# Designing a nanobody against a Shewanella DUF3081 family protein

Target sequence: MNHAINMTQALRVYALVIDKGTKAQDSQQANTQQLNTESDDNSYCYEEMLAWSDYDGYTAYLKYNQVTLTLLFHGKYLLDYPSDAKLAAFIQKLNKLANEVK

Starting nanobody, numbered sequentially along its chain: QVQLQESGGGLVQAGGSLRLSCATSTHNLSDYNMAWFRQAPGKEREFVAVLDGDDGRTDYANSVKNRFTISRDNAKNTVYLQMNSLKPEDTAVYYCAAVSADYPIGFEPLYSNWGQGTQVTVSS

This is the structural model for those sequences.
């Protein structure tokens, strides 16, 4: 495991995207390839990071450049990524946005 | 931003009941998901109950299901936790917490507004 996700930092980024972002469907400036994903209906976008959650409120998602971080109940998470290089870029983006919240 | 103040804690014998209250400074409870958490000595704080501000949906920790009920009175801007069939293991400091209704209900680190807590002690 090359990188561990800090759940508290990930949730801070989630909050940042909801608070400062725009709905991906409602923004012409946010017209990206993410509009063709399952997240398009209720997602927010900030600095190319997408955030959304399931209806039940126990699953939250962050997506950036083909990498999806799924935040789960009890502090667990899943990562879906096409390459180690894309995962590393995701981690760097996550850390950058987390520093904005401070 | 919203201020929260719990009350109603105390000493009660096992099998008894208490009702906790959380007075809030907001004039619109629907703006917030409201939750109760508790922390027993030497343990991590744990989720107890939540009320979704948008749709009024509630959920509970398995350990309190069917014994505890979260509710709200929008006219008084107050949230309640009715605790029935209390057990010694329910002994804890109980905290009221709030987060924007725009946030998912199930992530404790997102809750930004907390009361000072009220002690509940259940004797055997």
């Amino acid at each position: 495991m090359n990188h561990a996700i800090n759940m508290t930092q990930a949730l801070r980024v989630y909050a940042l995207v909801i608070d400062k972002g725009t709905k991906a469907q409602d923004s012409q400036q946010a017209n990206t390839q993410q509009l063709n994903t399952e997240s398009d209906d209720n997602s927010y976008c900030y600095e190319e990071m997408l955030a959304w959650s399931d209806y039940d409120g126990y699953t939250a998602y962050l997506k950036y450049n083909q990498v999806t971080l799924t935040l789960l109940f009890h502090g667990k998470y899943l990562l879906d990524y096409p390459s180690d290089a894309k995962l590393a870029a995701f981690i760097q983006k996550l850390n950058k946005l987390a520093n904005e919240v401070k | 931003q919203v201020q929260l103040q719990e009350s109603g804690g105390g000493l009660v014998q096992a099998g008894g009941s208490l009702r906790l209250s959380c007075a809030t400074s907001t004039h619109n409870l629907s703006d917030y998901n409201m939750a109760w958490f508790r922390q027993a000595p030497g343990k991590e704080r744990e989720f107890v109950a939540v009320l979704d501000g948008d749709d009024g949906r509630t959920d509970y920790a398995n350990s309190v299901k069917n014994r505890f009920t979260i509710s709200r009175d929008n006219a008084k801007n107050t949230v309640y936790l009715q605790m029935n069939s209390l057990k010694p293991e329910d002994t804890a400091v109980y905290y009221c917490a709030a987060v924007s209704a725009d946030y998912p209900i199930g992530f404790e680190p997102l809750y930004s507004n907390w009361g000072q807590g009220t002690q509940v002690t259940v004797s055997s």

All structures here, and the binding outcomes judged from them, are computed rather than measured.

## Candidate 1

Binder Y103 contacts target A15, I18 and D19, while binder I105 touches target G57 and Y58, and binder P109 meets target L11. What follows from Y to L at position 103, I to H at 105 and P to E at 109?

Prediction: Predicted affinity increases, and this becomes the reference. Leucine loses tyrosine's hydrogen bond to target D19 but packs against Y14, A15 and I18. Histidine adds a hydrogen bond to the target's D56 backbone, and glutamate still touches L11. Either new interaction may help.

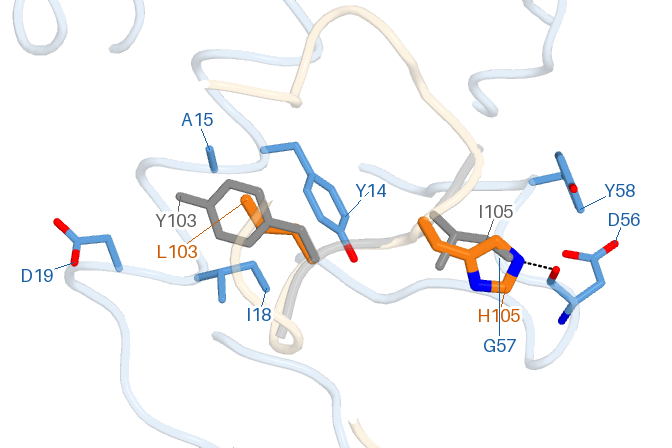
Binder L103 and H105 appear near target Y14, I18 and D56, with old side chains gray, new ones orange and target residues blue. Throughout, dashed lines are the polar contacts of just the one model drawn; some don't hold up in repeat predictions, and the text doesn't count them.

## Candidate 2

Binder G106 forms a backbone-to-backbone hydrogen bond with target G57. What does G to R at position 106 do?

Prediction: The predicted effect is strongly negative. No reliable binding arrangement emerges, perhaps because a side chain obstructs the backbones' close approach.

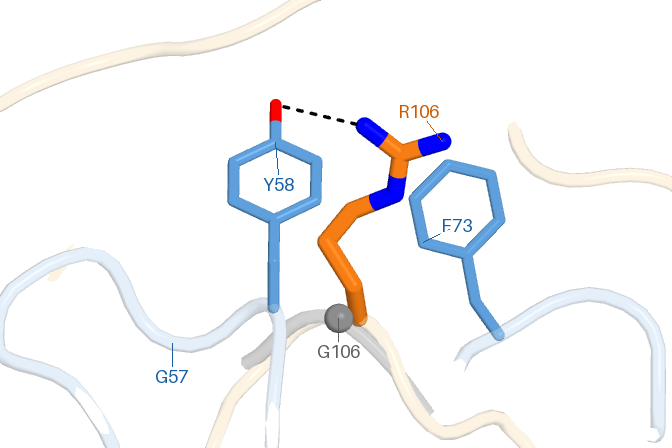
Arginine replaces binder G106 near target G57, Y58 and F73.

## Candidate 3

Binder H105 hydrogen-bonds to target D56, binder E109 touches target L11, and binder S112 has no lasting contact. How do H to P at position 105, E to P at 109 and S to K at 112 fare?

Prediction: Predicted affinity is much lower, and the binder's placement is uncertain. Proline cannot supply histidine's hydrogen bond, which may contribute.

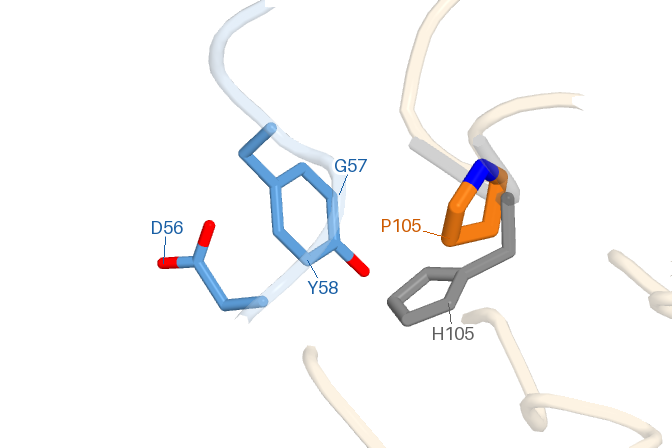
Proline replaces binder H105 beside target D56, G57 and Y58.

## Candidate 4

Binder R57 hydrogen-bonds to the target's Y55 backbone, and binder F107 nestles among target M7, L11, Y58, T59, A60, L71 and L72. What about R to M at position 57 with F to H at 107?

Prediction: The pair is predicted to impair binding severely, leaving no dependable complex. Polar histidine probably suits this largely hydrophobic pocket poorly, though methionine also lacks arginine's hydrogen-bond donors.

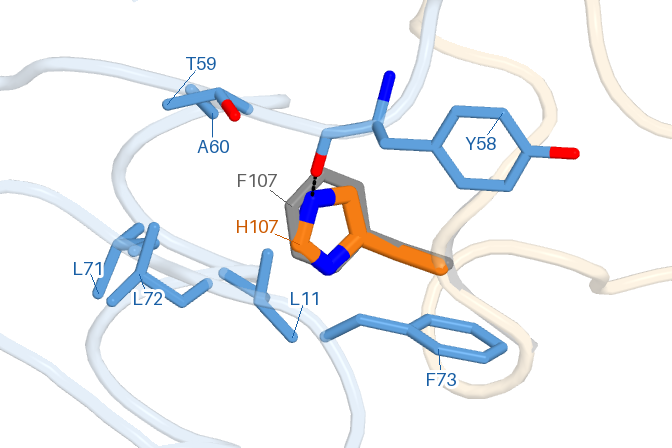
Histidine replaces binder F107 among target L11, Y58 and L72.

## Candidate 5

Binder R57 and E109 touch target Y55 and L11, respectively. What happens with R to I at position 57 and E to T at 109?

Prediction: Predicted affinity decreases. Threonine touches target T8 and L11, but isoleucine makes no stable contact, suggesting that losing arginine's hold on target Y55 is costly.

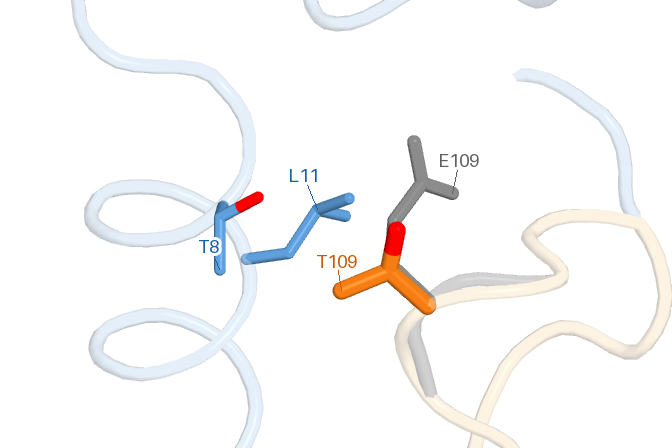
Threonine replaces binder E109 near target T8 and L11.

## Candidate 6

Binder L103 lies against target Y14, A15 and I18, binder P104 against target Y14, S53 and G57, and binder E109 against target L11. What follows from L to I at position 103, P to G at 104 and E to P at 109?

Prediction: Predicted affinity falls sharply, with no convincing placement. Exchanging rigid proline for glycine may loosen the CDR3 loop, though that mutation is not isolated.

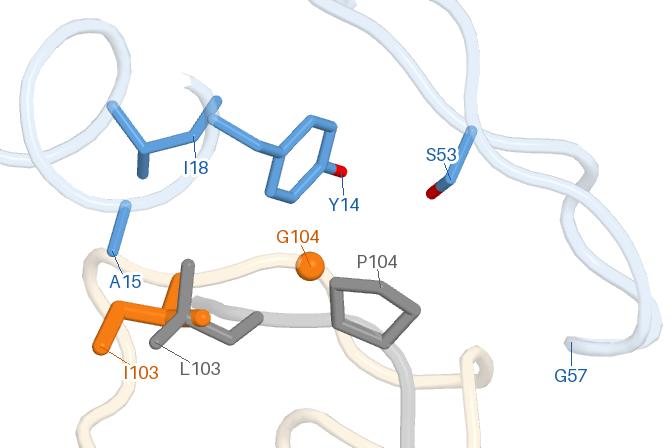
Isoleucine and glycine replace binder L103 and P104 near target Y14 and S53.

## Candidate 7

Binder R57 holds target Y55, and binder F107 occupies the hydrophobic pocket. How do R to G at position 57 and F to L at 107 fare?

Prediction: The predicted effect is very negative. Glycine loses contact, while leucine reaches target F73 but misses M7 and L71. Binder P104 and H105 also lose some packing. Leucine may fill the pocket less well than an aromatic ring.

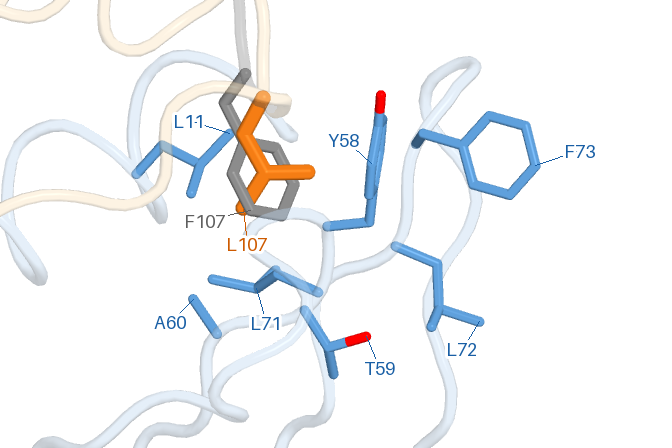
Leucine replaces binder F107 among target L11, L71 and F73.

## Candidate 8

Binder D55 has no regular partner, while binder D59 hydrogen-bonds to target Y58. What do D to R at position 55 and D to S at 59 do?

Prediction: Predicted affinity is lower. Arginine packs against target Y55, but serine only grazes target Y58, probably being too short to keep the hydrogen bond.

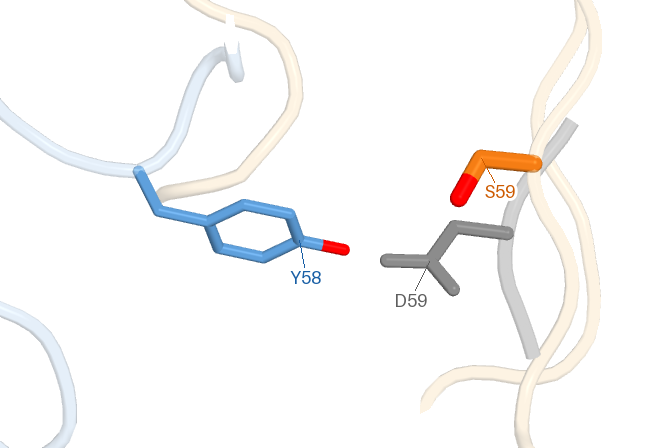
Serine replaces binder D59 beside target Y58.

## Candidate 9

Binder P104 touches target Y14, S53 and G57, binder F107 fills the pocket, and binder L110 meets target L11. What about P to G at position 104, F to I at 107 and L to I at 110?

Prediction: Together they are predicted to impair binding greatly. No trustworthy complex results, possibly reflecting a looser loop and an underfilled pocket.

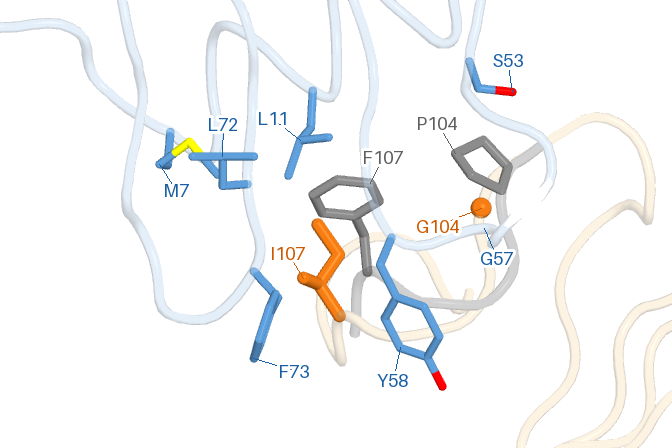
Overlaid on the reference pose, glycine and isoleucine replace binder P104 and F107 near target L11, S53 and Y58.

## Candidate 10

Binder S100 lacks a stable contact, and binder D102 brushes target I18. What happens with S to R at position 100 and D to N at 102?

Prediction: The predicted effect is positive, and both mutations enter the reference. Arginine forms a salt bridge with target D19, while asparagine still only brushes I18. The bridge need not be the cause, since removing a negative charge at position 102 could also help.

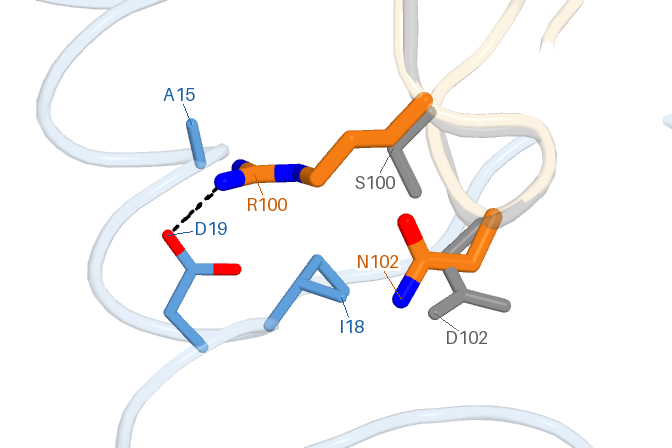
Arginine and asparagine replace binder S100 and D102 near target I18 and D19.

## Candidate 11

Binder N33, in CDR1, makes no consistent target contact. What does N to H at position 33 do?

Prediction: Predicted affinity is higher, making this the reference. Histidine has no consistent contact either, but binder N102 now packs against target I18, suggesting an indirect effect on CDR3.

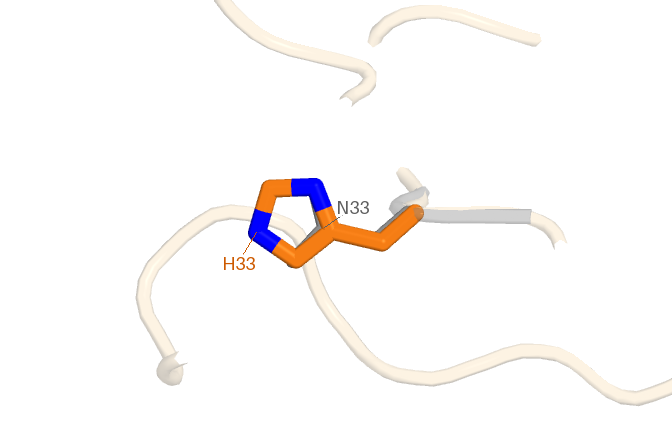
Histidine replaces binder N33, with no target residue close enough to draw.

## Candidate 12

Binder R100, G106 and L110 engage target D19, G57 and L11, respectively. How do R to S at position 100, G to S at 106 and L to A at 110 fare?

Prediction: Predicted affinity drops steeply, and the binder cannot be placed reliably. Crowding at position 106 and reduced packing at 110 are plausible causes.

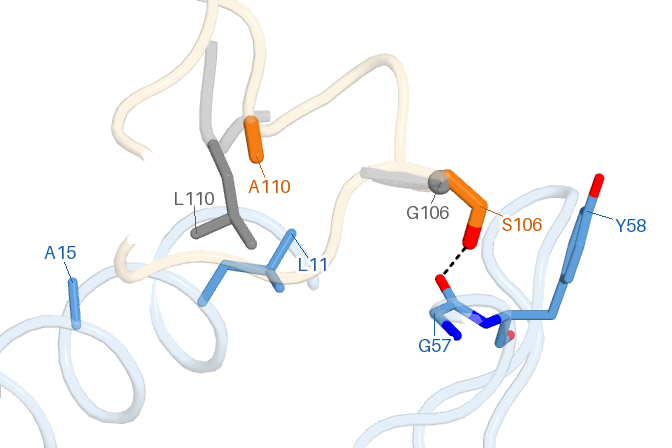
Serine and alanine replace binder G106 and L110 near target G57 and L11.

## Candidate 13

Binder G106 pairs its backbone with that of target G57. What follows from G to L at position 106?

Prediction: This mutation is predicted to impair binding substantially. Leucine touches target G57, Y58 and F73, but the backbone hydrogen bond disappears, as does binder H105's packing. The added bulk apparently pushes the loop out of position.

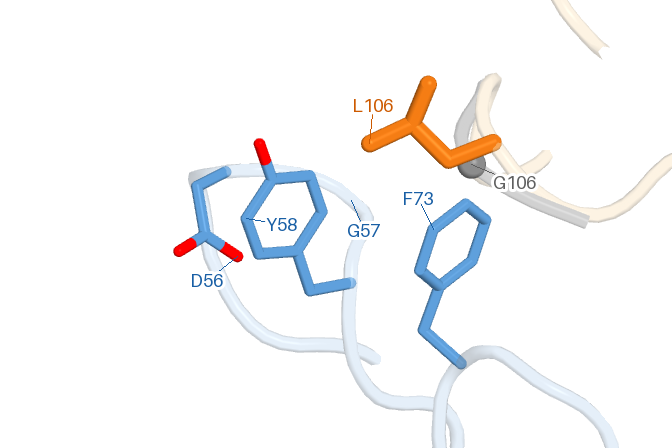
Leucine replaces binder G106 beside target G57, Y58 and F73.

## Candidate 14

Binder L103 touches target Y14, A15 and I18, binder H105 hydrogen-bonds to target D56, and binder L110 meets target L11. What about L to I at position 103, H to G at 105 and L to Q at 110?

Prediction: The predicted effect is negative. Isoleucine shifts from target I18 toward L11, and glycine loses the D56 bond and Y58 packing. New hydrogen bonds, from binder Q110 to target T8 and binder N102 to target D19, seem insufficient compensation.

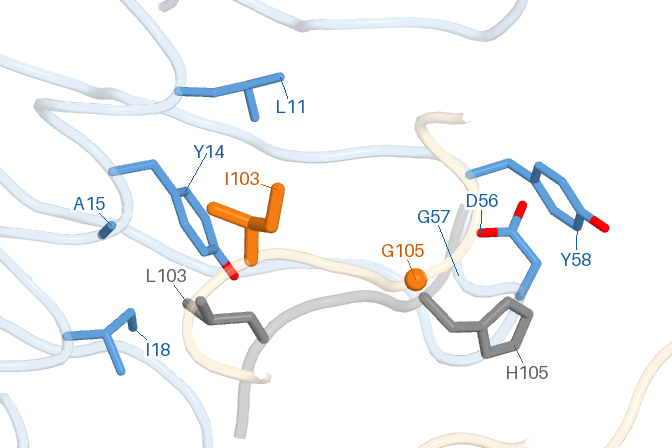
Isoleucine and glycine replace binder L103 and H105 near target L11, I18 and D56.

## Candidate 15

Binder R100 forms a salt bridge with target D19. What does R to D at position 100 do?

Prediction: Predicted affinity is essentially unchanged, and the reference keeps arginine. The bridge vanishes, along with binder N102's packing on target I18, so neither appears essential.

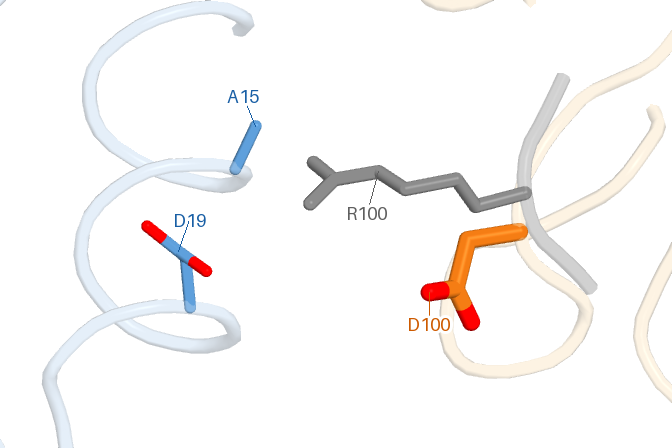
Aspartate replaces binder R100 near target A15 and D19.

## Candidate 16

Binder F107 contacts target L11, Y58, T59, A60, L71 and L72. What happens with F to G at position 107?

Prediction: Predicted affinity is far lower, with no credible docking arrangement. Only the side chain is removed, so the ring probably anchors the interface.

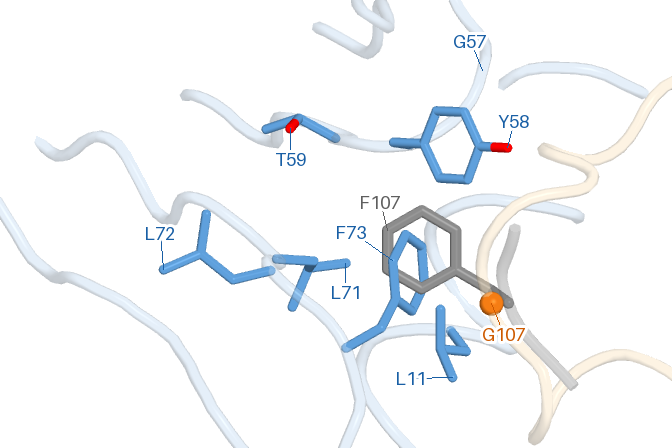
Glycine replaces binder F107 among target L11, Y58 and L72.

## Candidate 17

Binder N102 and L103 both touch target I18, and binder F107 sits in the pocket. How do N to H at position 102, L to M at 103 and F to R at 107 fare?

Prediction: Predicted affinity decreases greatly. The new H102 hydrogen-bonds to target Y14 and Y44, methionine keeps leucine's partners, and arginine bonds to the target backbone at Y58 and L72. However, much pocket packing disappears, and binder D59 and H105 lose their hydrogen bonds. A charge probably fits this pocket poorly.

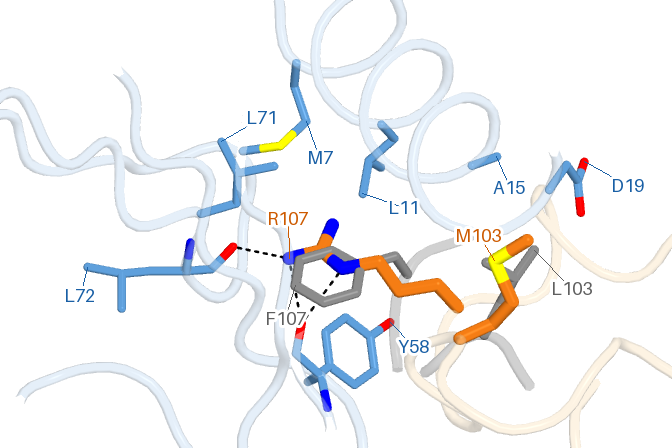
Methionine and arginine replace binder L103 and F107 near target A15, Y58 and L72.

## Candidate 18

Binder N102 meets target I18, binder F107 fills the pocket, and binder L110 touches target L11. What follows from N to T at position 102, F to R at 107 and L to F at 110?

Prediction: The predicted effect is strongly negative, and the complex is poorly defined. Losing the ring at position 107 is a likely contributor.

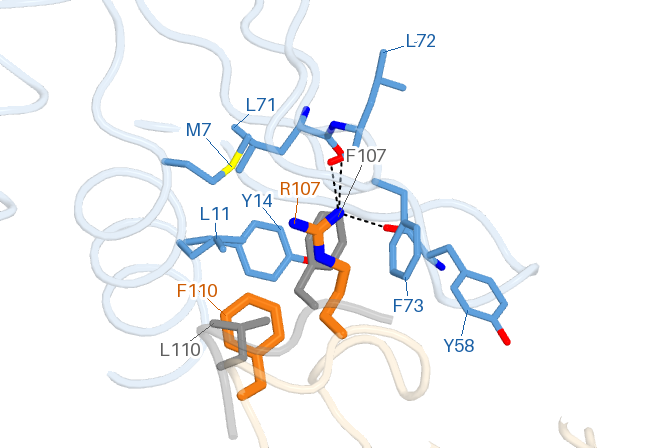
Arginine and phenylalanine replace binder F107 and L110 near target L11 and Y58.

## What this target wants

The best design is candidate 11, which also carries the mutations of candidates 1 and 10. Its predicted binding is far better than the starting nanobody's, and its interface is modelled with moderate confidence.

Final sequence: QVQLQESGGGLVQAGGSLRLSCATSTHNLSDYHMAWFRQAPGKEREFVAVLDGDDGRTDYANSVKNRFTISRDNAKNTVYLQMNSLKPEDTAVYYCAAVRANLPHGFEELYSNWGQGTQVTVSS

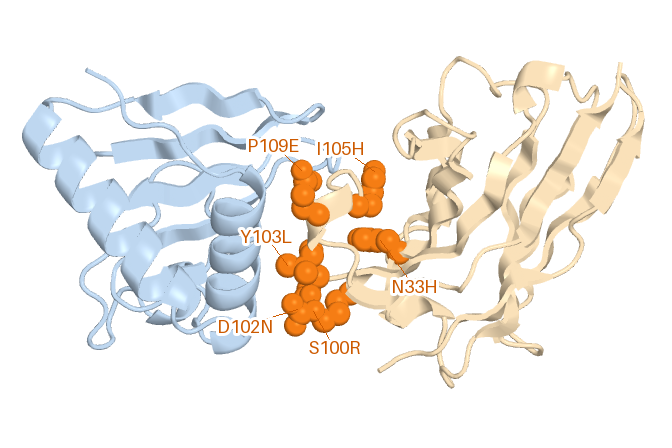
The final complex shows the target in pale blue and the binder in pale orange, with mutated side chains as orange spheres.

The predictions favor a CDR3 with phenylalanine at position 107 for the hydrophobic pocket and glycine at 106 for backbone pairing with target G57. Combined mutations suggest leucine at 103 and 110 against the target helix, rigid proline at 104, and hydrogen-bonding histidine at 105. They also support keeping the binder's R57 and D59, in CDR2, to bond with target Y55 and Y58.

At the binder's periphery, histidine is favored at position 33, neutral asparagine may help at 102, and position 100 tolerates either charge. The predictions argue against adding bulk at 106 or placing a smaller or polar side chain at 107, even when new contacts appear.